An arginine reaches out from a helix lined with lysines and hydrophobic side chains on this target, a HEPN domain-containing protein from the PVC group. The binder set against it was a 70-residue minibinder. All structures and outcomes here were computed, so they predict binding and do not measure it.

Target: MPPLPEDSSGRDSDMRKFAKVEWKRAWLSLESARQLSKSDPNSAASRAYYAVFHGLTAYFALQGKSFTKHTAIRSALHRDLVNTWILSSECGQTFDFLMDLRETGDYGGITQVTEDNANLAIEKANLFLDSIKAASKGLAAMKFTKK

Starting binder: DDDDDDFDDEDFDLAVAFLYDRDALNPEWTDEQFREWAEEQARRQGGFSPERRERVYRFLYRLWRFRRRQ

The predicted pose of the binder on its target:
């Protein structure tokens, strides 16, 4: 006998909370990247990637979807958002660029992220988050109290 | 308003802080491992009211369970 479906109203509330948490993490990650771009460009690139990862997570959470693997959310970005013209192909290219750059910064050995590449990563991550916001009325409506 | 409005801004801030742990919400955890993780996060974040910790814990537990099925 198949399991009973979950109560969709309770799940919708939790997914809105999750989206708000992830949307806040996206912008905090971007701010962290800006703080690190000169002193630790490798970490700044990682933070810029996580900004877009959390932004996409927030977007999909409002649709009741959750991804734990980086490759799964990348595939969903291209399949569900870029190939459907909800987001531009530039957004897909940005995500791929940031994912590759984060790998360089985290695992690249001799190869290091430069300050210029970190600044480019931050700029592209910001534009990506702006694009997600423009594509989602739910995320655009979210407000955070200044701390 | 609905159930998600019972989180104030500090509840969201606490949830964000819990999720900065790179091992957060590991789908392979047992319930005991989830509880140990949540307790460690609470210690790291300083003093919280028991009510705030409970709300955030219950939310993160439900989220962890949902994501395990994905």
């Amino acid at each position: 006998m198949p399991p009973l479906p979950e109560d969709s109203s309770g799940r919708d509330s939790d997914m809105r909370k999750f989206a708000k948490v992830e949307w806040k993490r996206a912008w905090l990650s971007l701010e962290s990247a800006r703080q690190l771009s000169k002193s630790d460009p490798n970490s700044a690139a990682s933070r810029a990637y996580y900004a877009v990862f959390h932004g996409l997570t927030a977007y999909f959470a409002l649709q009741g979807k959750s991804f734990t693997k980086h490759t799964a959310i990348r595939s969903a970005l291209h399949r569900d958002l870029v190939n459907t013209w909800i987001l531009s192909s530039e957004c897909g290219q940005t995500f791929d660029f940031l994912m590759d750059l984060r790998e360089t910064g985290d695992y690249g050995g001799i190869t290091q992220v430069t300050e210029d590449n970190a600044n480019l990563a931050i700029e592209k991550a910001n534009l990506f988050l702006d694009s997600i916001k423009a594509a989602s009325k739910g995320l655009a409506a979210m407000k955070f109290t200044k701390k | 308003d609905d159930d998600d409005d019972d989180f104030d801004d500090e509840d969201f801030d606490l949830a964000v802080a819990f999720l900065y742990d790179r091992d957060a919400l590991n789908p392979e955890w047992t319930d005991e491992q989830f509880r140990e993780w949540a307790e460690e996060q609470a210690r790291r974040q300083g003093g919280f009211s028991p009510e705030r910790r409970e709300r955030v814990y219950r939310f993160l537990y439900r989220l962890w369970r949902f994501r395990r099925r994905q």

At the start, the binder's first helix lay along target K17, K20, V21, K24 and R25, and its third covered target D14, M15 and F18. Each design was built on, and compared with, the best design so far. Substitutions always refer to the binder.

## Design 1

F7→L appeared to impair predicted binding. In the binder's N-terminal loop, F7 had rested against target K17, as a flat ring can against a lysine's carbon chain. Leucine made no lasting contact, the pose moved, and binder F12 also left that lysine. The starting binder was kept.

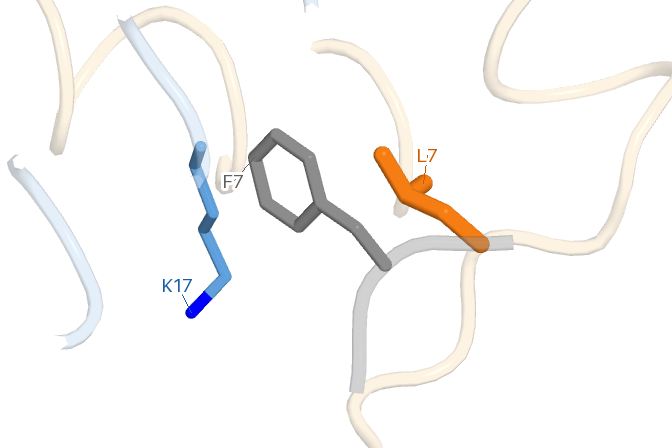
F7→L near target K17, with the old side chain in gray, the new one in orange and target residues in blue. Each close-up shows one of several predicted models, with close polar atoms joined by dashes; the text counts only contacts that most of the models share.

## Design 2

The D13→P + A15→R + L19→H mutation severely compromised predicted affinity, leaving no reliable pose. In the first helix, D13 had paired with target K24, A15 had grazed target V21, and L19 had held target R25. Proline may have disrupted the helix, but no substitution was tested alone.

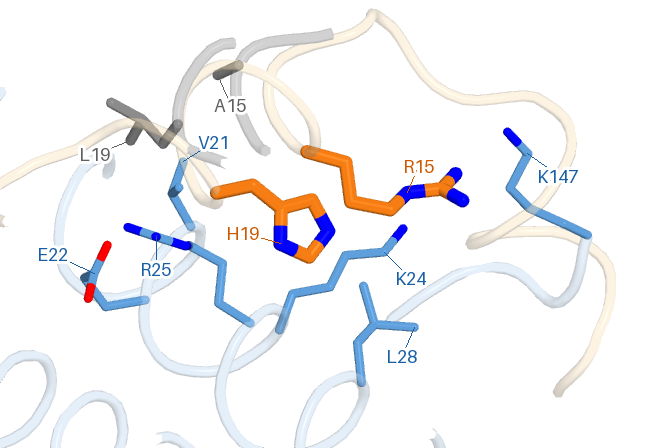
L19→H and A15→R, overlaid on the earlier pose, near target V21, K24 and R25.

## Design 3

Introducing D9→Y + Y20→K + F59→V sharply decreased predicted affinity, and the binder could not be placed with confidence. D9 had hydrogen-bonded to target T145, Y20 had brushed target R25, and F59 had covered target D14, K17 and F18. Valine may have been too small for that patch, though the other changes could also have been responsible.

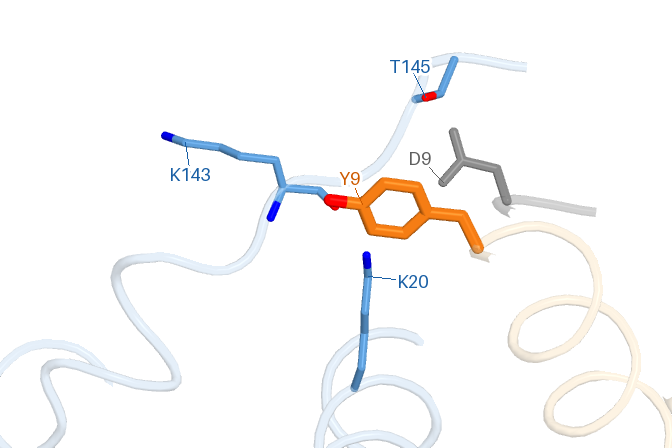
D9→Y, overlaid on the earlier pose, near target K20, K143 and T145.

## Design 4

D3→A + D9→E appeared to improve predicted binding. A3, in the loop, packed against target R16, where aspartate had made no stable contact. E9 stayed against target T145 and traded the hydrogen bond for salt bridges to target K20 and K24, plausibly through glutamate's longer reach. The pair, whose effects were not separated, became the best design so far.

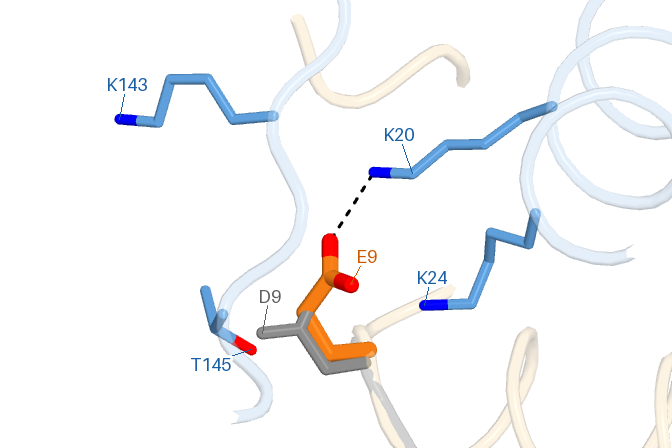
D9→E near target K20, K24 and T145.

## Design 5

The L19→D + R22→N + R69→I mutation compromised predicted affinity. D19 kept leucine's packing and backbone hydrogen bond to target R25 and added a salt bridge, while N22 reached target Y50. Position 69 lost only a glancing contact, and binder V16 slipped off target R25. These mostly favorable-looking contacts did not explain the decline.

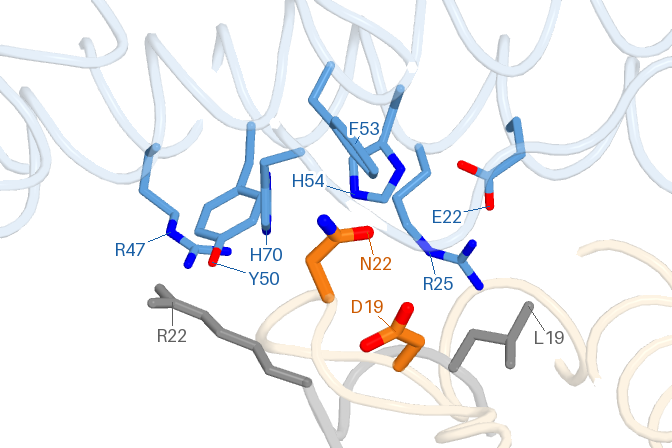
L19→D and R22→N near target R25, R47 and Y50.

## Design 6

Introducing A3→H + V16→E decreased predicted affinity. H3 let go of target R16. V16 had sat against target V21, K24 and R25; glutamate lost the arginine but formed a salt bridge with the lysine, which binder E9 and F12 then released. The new charge may have displaced existing contacts more than it added to them.

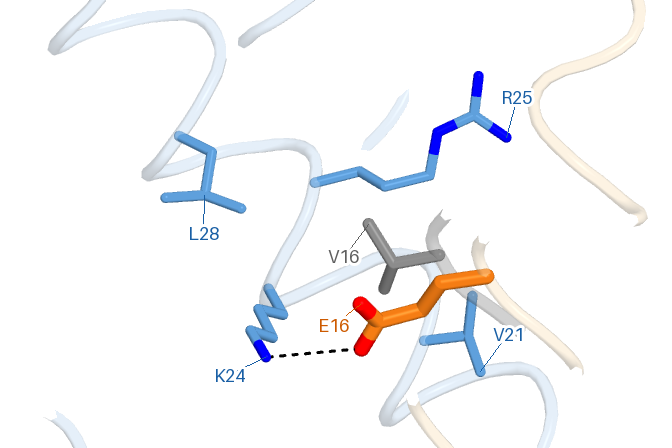
V16→E near target V21, K24 and R25.

## Design 7

D6→T + E9→Q + F12→W appeared to impair predicted binding badly, with no dependable pose. D6 had only skimmed target K17. Glutamine removed the charge that paired with target K20 and K24, and tryptophan enlarged a ring already fitted among target K17, K20, V21 and K24. Either might have unseated the helix.

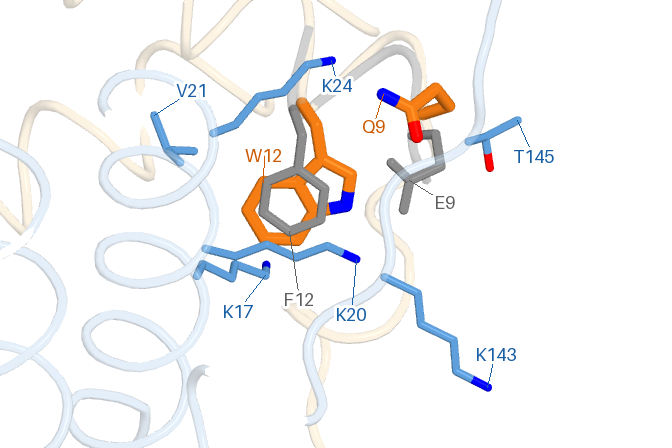
F12→W and E9→Q near target K17, K20, V21 and K24.

## Design 8

The F7→L + R22→A mutation compromised predicted affinity. A22 packed on target Y50, where arginine had found no steady partner. L7 again lost target K17, however, and in the shifted pose binder E9 lost its salt bridges. The resemblance to design 1 suggested that position 7 contributed.

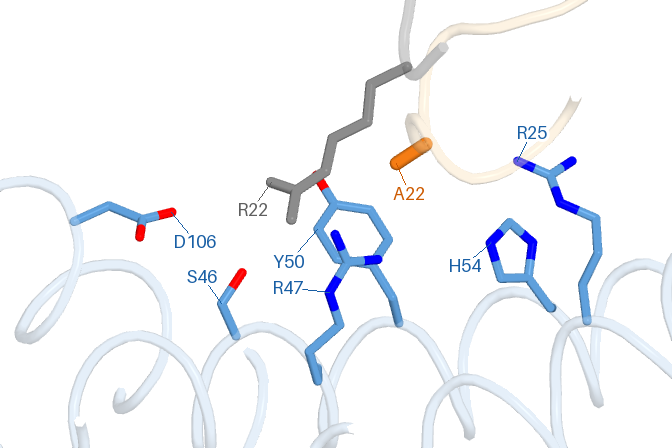
R22→A near target R25, R47 and Y50.

## Design 9

Introducing R22→D increased predicted affinity. In the loop after the first helix, aspartate formed a salt bridge with target R47, packed on target Y50 and hydrogen-bonded to target H54. A short acid probably suited this basic pocket better than arginine had. The pose shifted, costing binder E9 and D13 their bridges to target K24, but this became the best design so far.

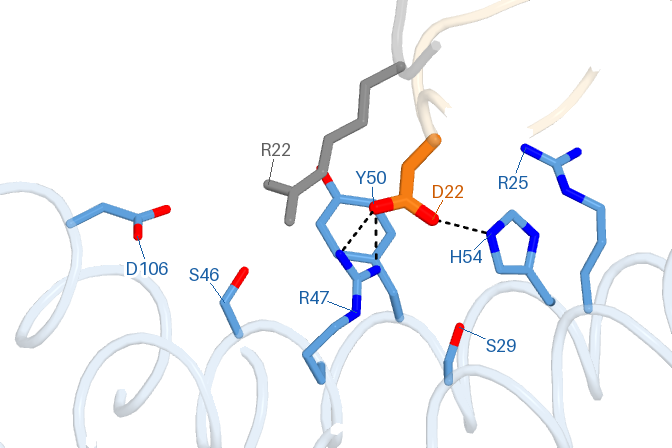
R22→D near target R47, Y50 and H54.

## Design 10

F7→L, tried on this newer background, appeared to impair predicted binding. Leucine once more failed to hold target K17. As the binder moved, its V16 left target V21 and its F59 left target F18, suggesting that the loop's ring helped position both helices.

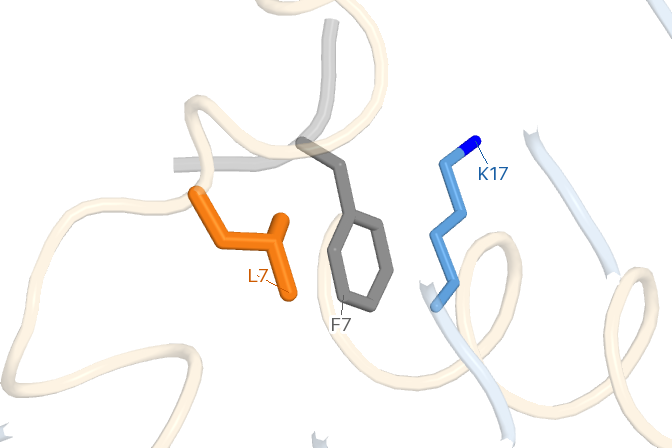
F7→L near target K17.

## Design 11

The D2→L + D22→Y + Y61→E mutation largely spared predicted affinity. Y22 gave up the aspartate's hold on target R47, Y50 and H54, and E61 left target L4 and P5. Meanwhile L2 reached target R16, and the pose shifted to restore the bridges from binder E9 and D13 to target K24. These gains may have offset the losses; the best design so far stood.

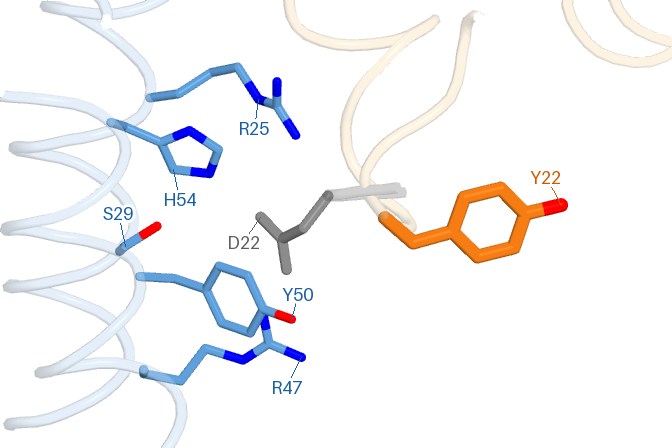
D22→Y near target R25, R47, Y50 and H54.

## Design 12

Introducing D2→Q + L19→V + Y61→S left predicted affinity about unchanged. Q2 stayed free, and V19 preserved both the packing and the backbone hydrogen bond with target R25. S61 lost target L4 and P5 as the bridges to target K24 returned, again suggesting that the tyrosine was dispensable. None was carried forward.

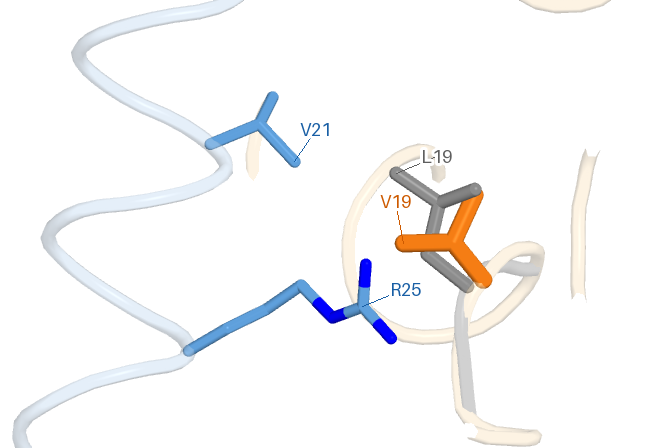
L19→V near target V21 and R25.

## Design 13

F7→R + R69→K + Q70→D appeared to impair predicted binding severely. R7 lost target K17, perhaps through like-charge repulsion, and K69 remained marginal. At the binder's C-terminus, D70 still touched target S66 but lost glutamine's contact with target K65 and hydrogen bond to the target G64 backbone. The pose moved, and binder F59 left target F18.

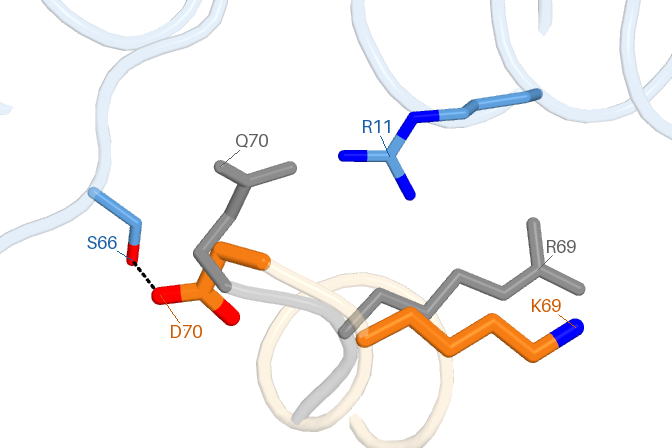
Q70→D and R69→K near target R11 and S66, with the old binder overlaid on the new pose.

## Design 14

The F7→L + F12→I mutation roughly spared predicted affinity. I12 kept target K20 and V21 but lost target K24 and F144, and this time L7 did pack on target K17. The smaller residue at 12 may have allowed a pose in which leucine could reach the lysine. The pair was not retained.

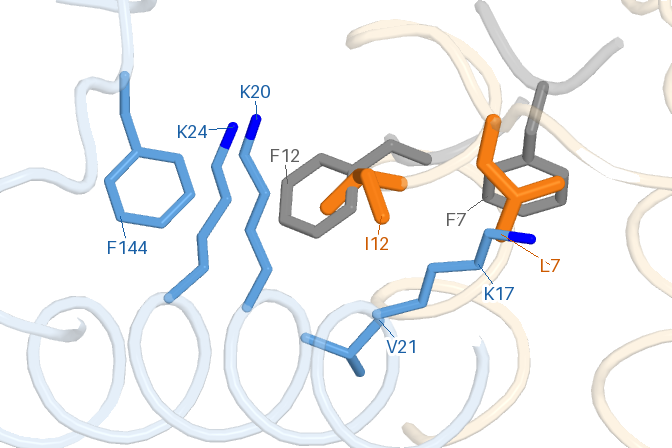
F12→I and F7→L near target K17, K20, V21, K24 and F144.

## Design 15

Introducing D2→A left predicted affinity essentially unchanged. Neither residue, near the tip of the binder's acidic tail, engaged the target consistently, and the aspartate was kept.

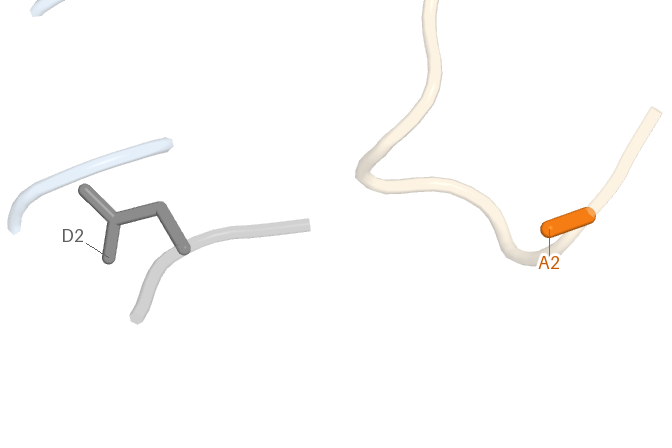
D2→A, with the old binder overlaid on the new pose and no target residue close enough to draw.

## Design 16

D2→K appeared to have no real effect on predicted binding. Lysine also found no lasting partner, so even a charge reversal seemed immaterial here. The best design so far remained design 9.

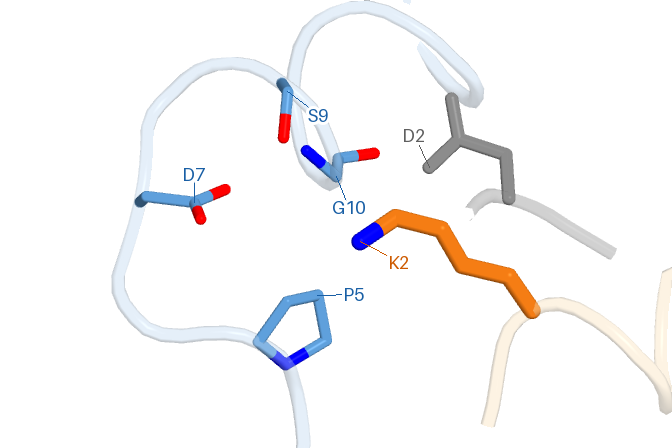
D2→K near target P5, D7, S9 and G10, with the old binder overlaid on the new pose.

## Design 17

The P27→L + D31→Y + R35→Y mutation compromised predicted affinity. L27 lay on target T68 as proline had, and the tyrosines in the binder's second helix spread further over the target's N-terminal residues, from M1 to P5. The added contacts did not account for the result, although losing proline may have loosened the binder's loop.

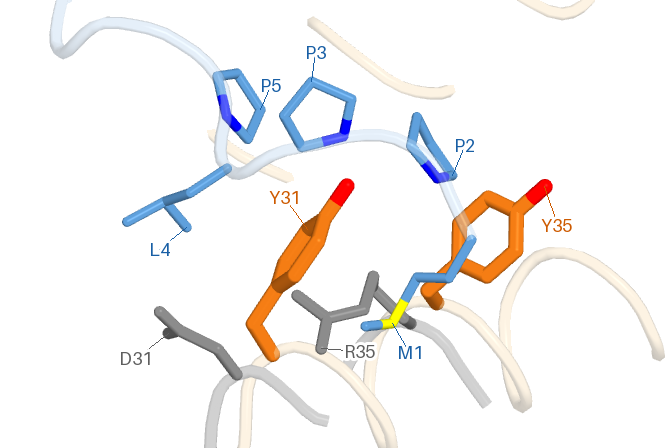
D31→Y and R35→Y near target M1, P2, L4 and P5.

## Design 18

Introducing E10→A + F66→I + R67→L increased predicted affinity. Position 10 stayed off the interface. In the third helix, F66 had lain on target F18, A61 and G64 to S66, whereas I66 packed on target R11 and M15. L67 only grazed the target but removed a positive charge near target R25, which may have eased repulsion. The pose shifted, returning binder E9 and D13 to target K24 and binder F12 to target K17. All three substitutions were kept, with none individually credited.

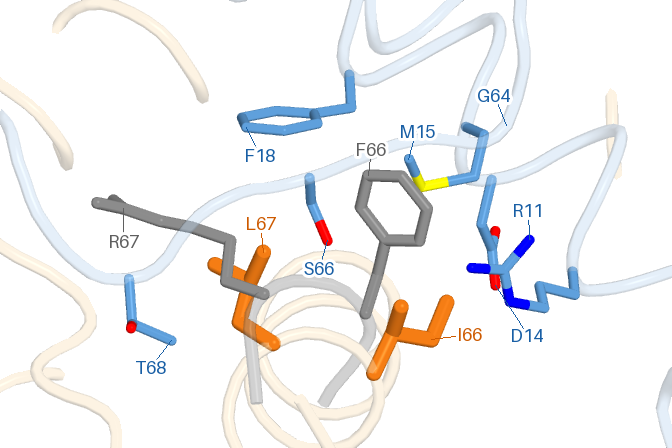
F66→I and R67→L near target R11, M15, F18 and S66.

## What the target wants

Design 18 was the best overall, with a confidently modelled interface and far better predicted binding than the start. It carried D3→A + D9→E + E10→A + R22→D + F66→I + R67→L.

Final binder: DDADDDFDEADFDLAVAFLYDDDALNPEWTDEQFREWAEEQARRQGGFSPERRERVYRFLYRLWRILRRQ

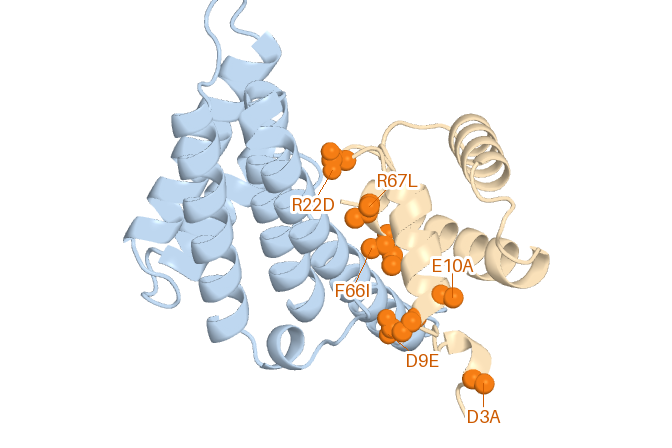
The whole final complex, with the target in pale blue, the binder in pale orange and side chains that differ from the start as orange spheres.

The predictions favored hydrophobic packing flanked by acids. Phenylalanine at binder 7 covered target K17, while F12, V16 and L19 lined the helix from there through target V21 to R25. Binder F59, L63 and I66 covered target F18 and M15, with binder R62 paired to target D14. Acids at binder 9 and 13 met target K20 and K24. Aspartate at 22, facing target R25, R47, Y50 and H54, was the only substitution to improve the prediction on its own, though one combination tolerated its loss.

Binder position 2 was permissive, and Y61 seemed optional. The predictions argued against replacing F7, which was tolerated only as leucine alongside I12. Less certainly, since these changes came in groups, they disfavored charge at 16 or 19, proline in the first helix, more bulk at 12 and less at 59. Extra contact with the target's N-terminal tail brought no predicted gain.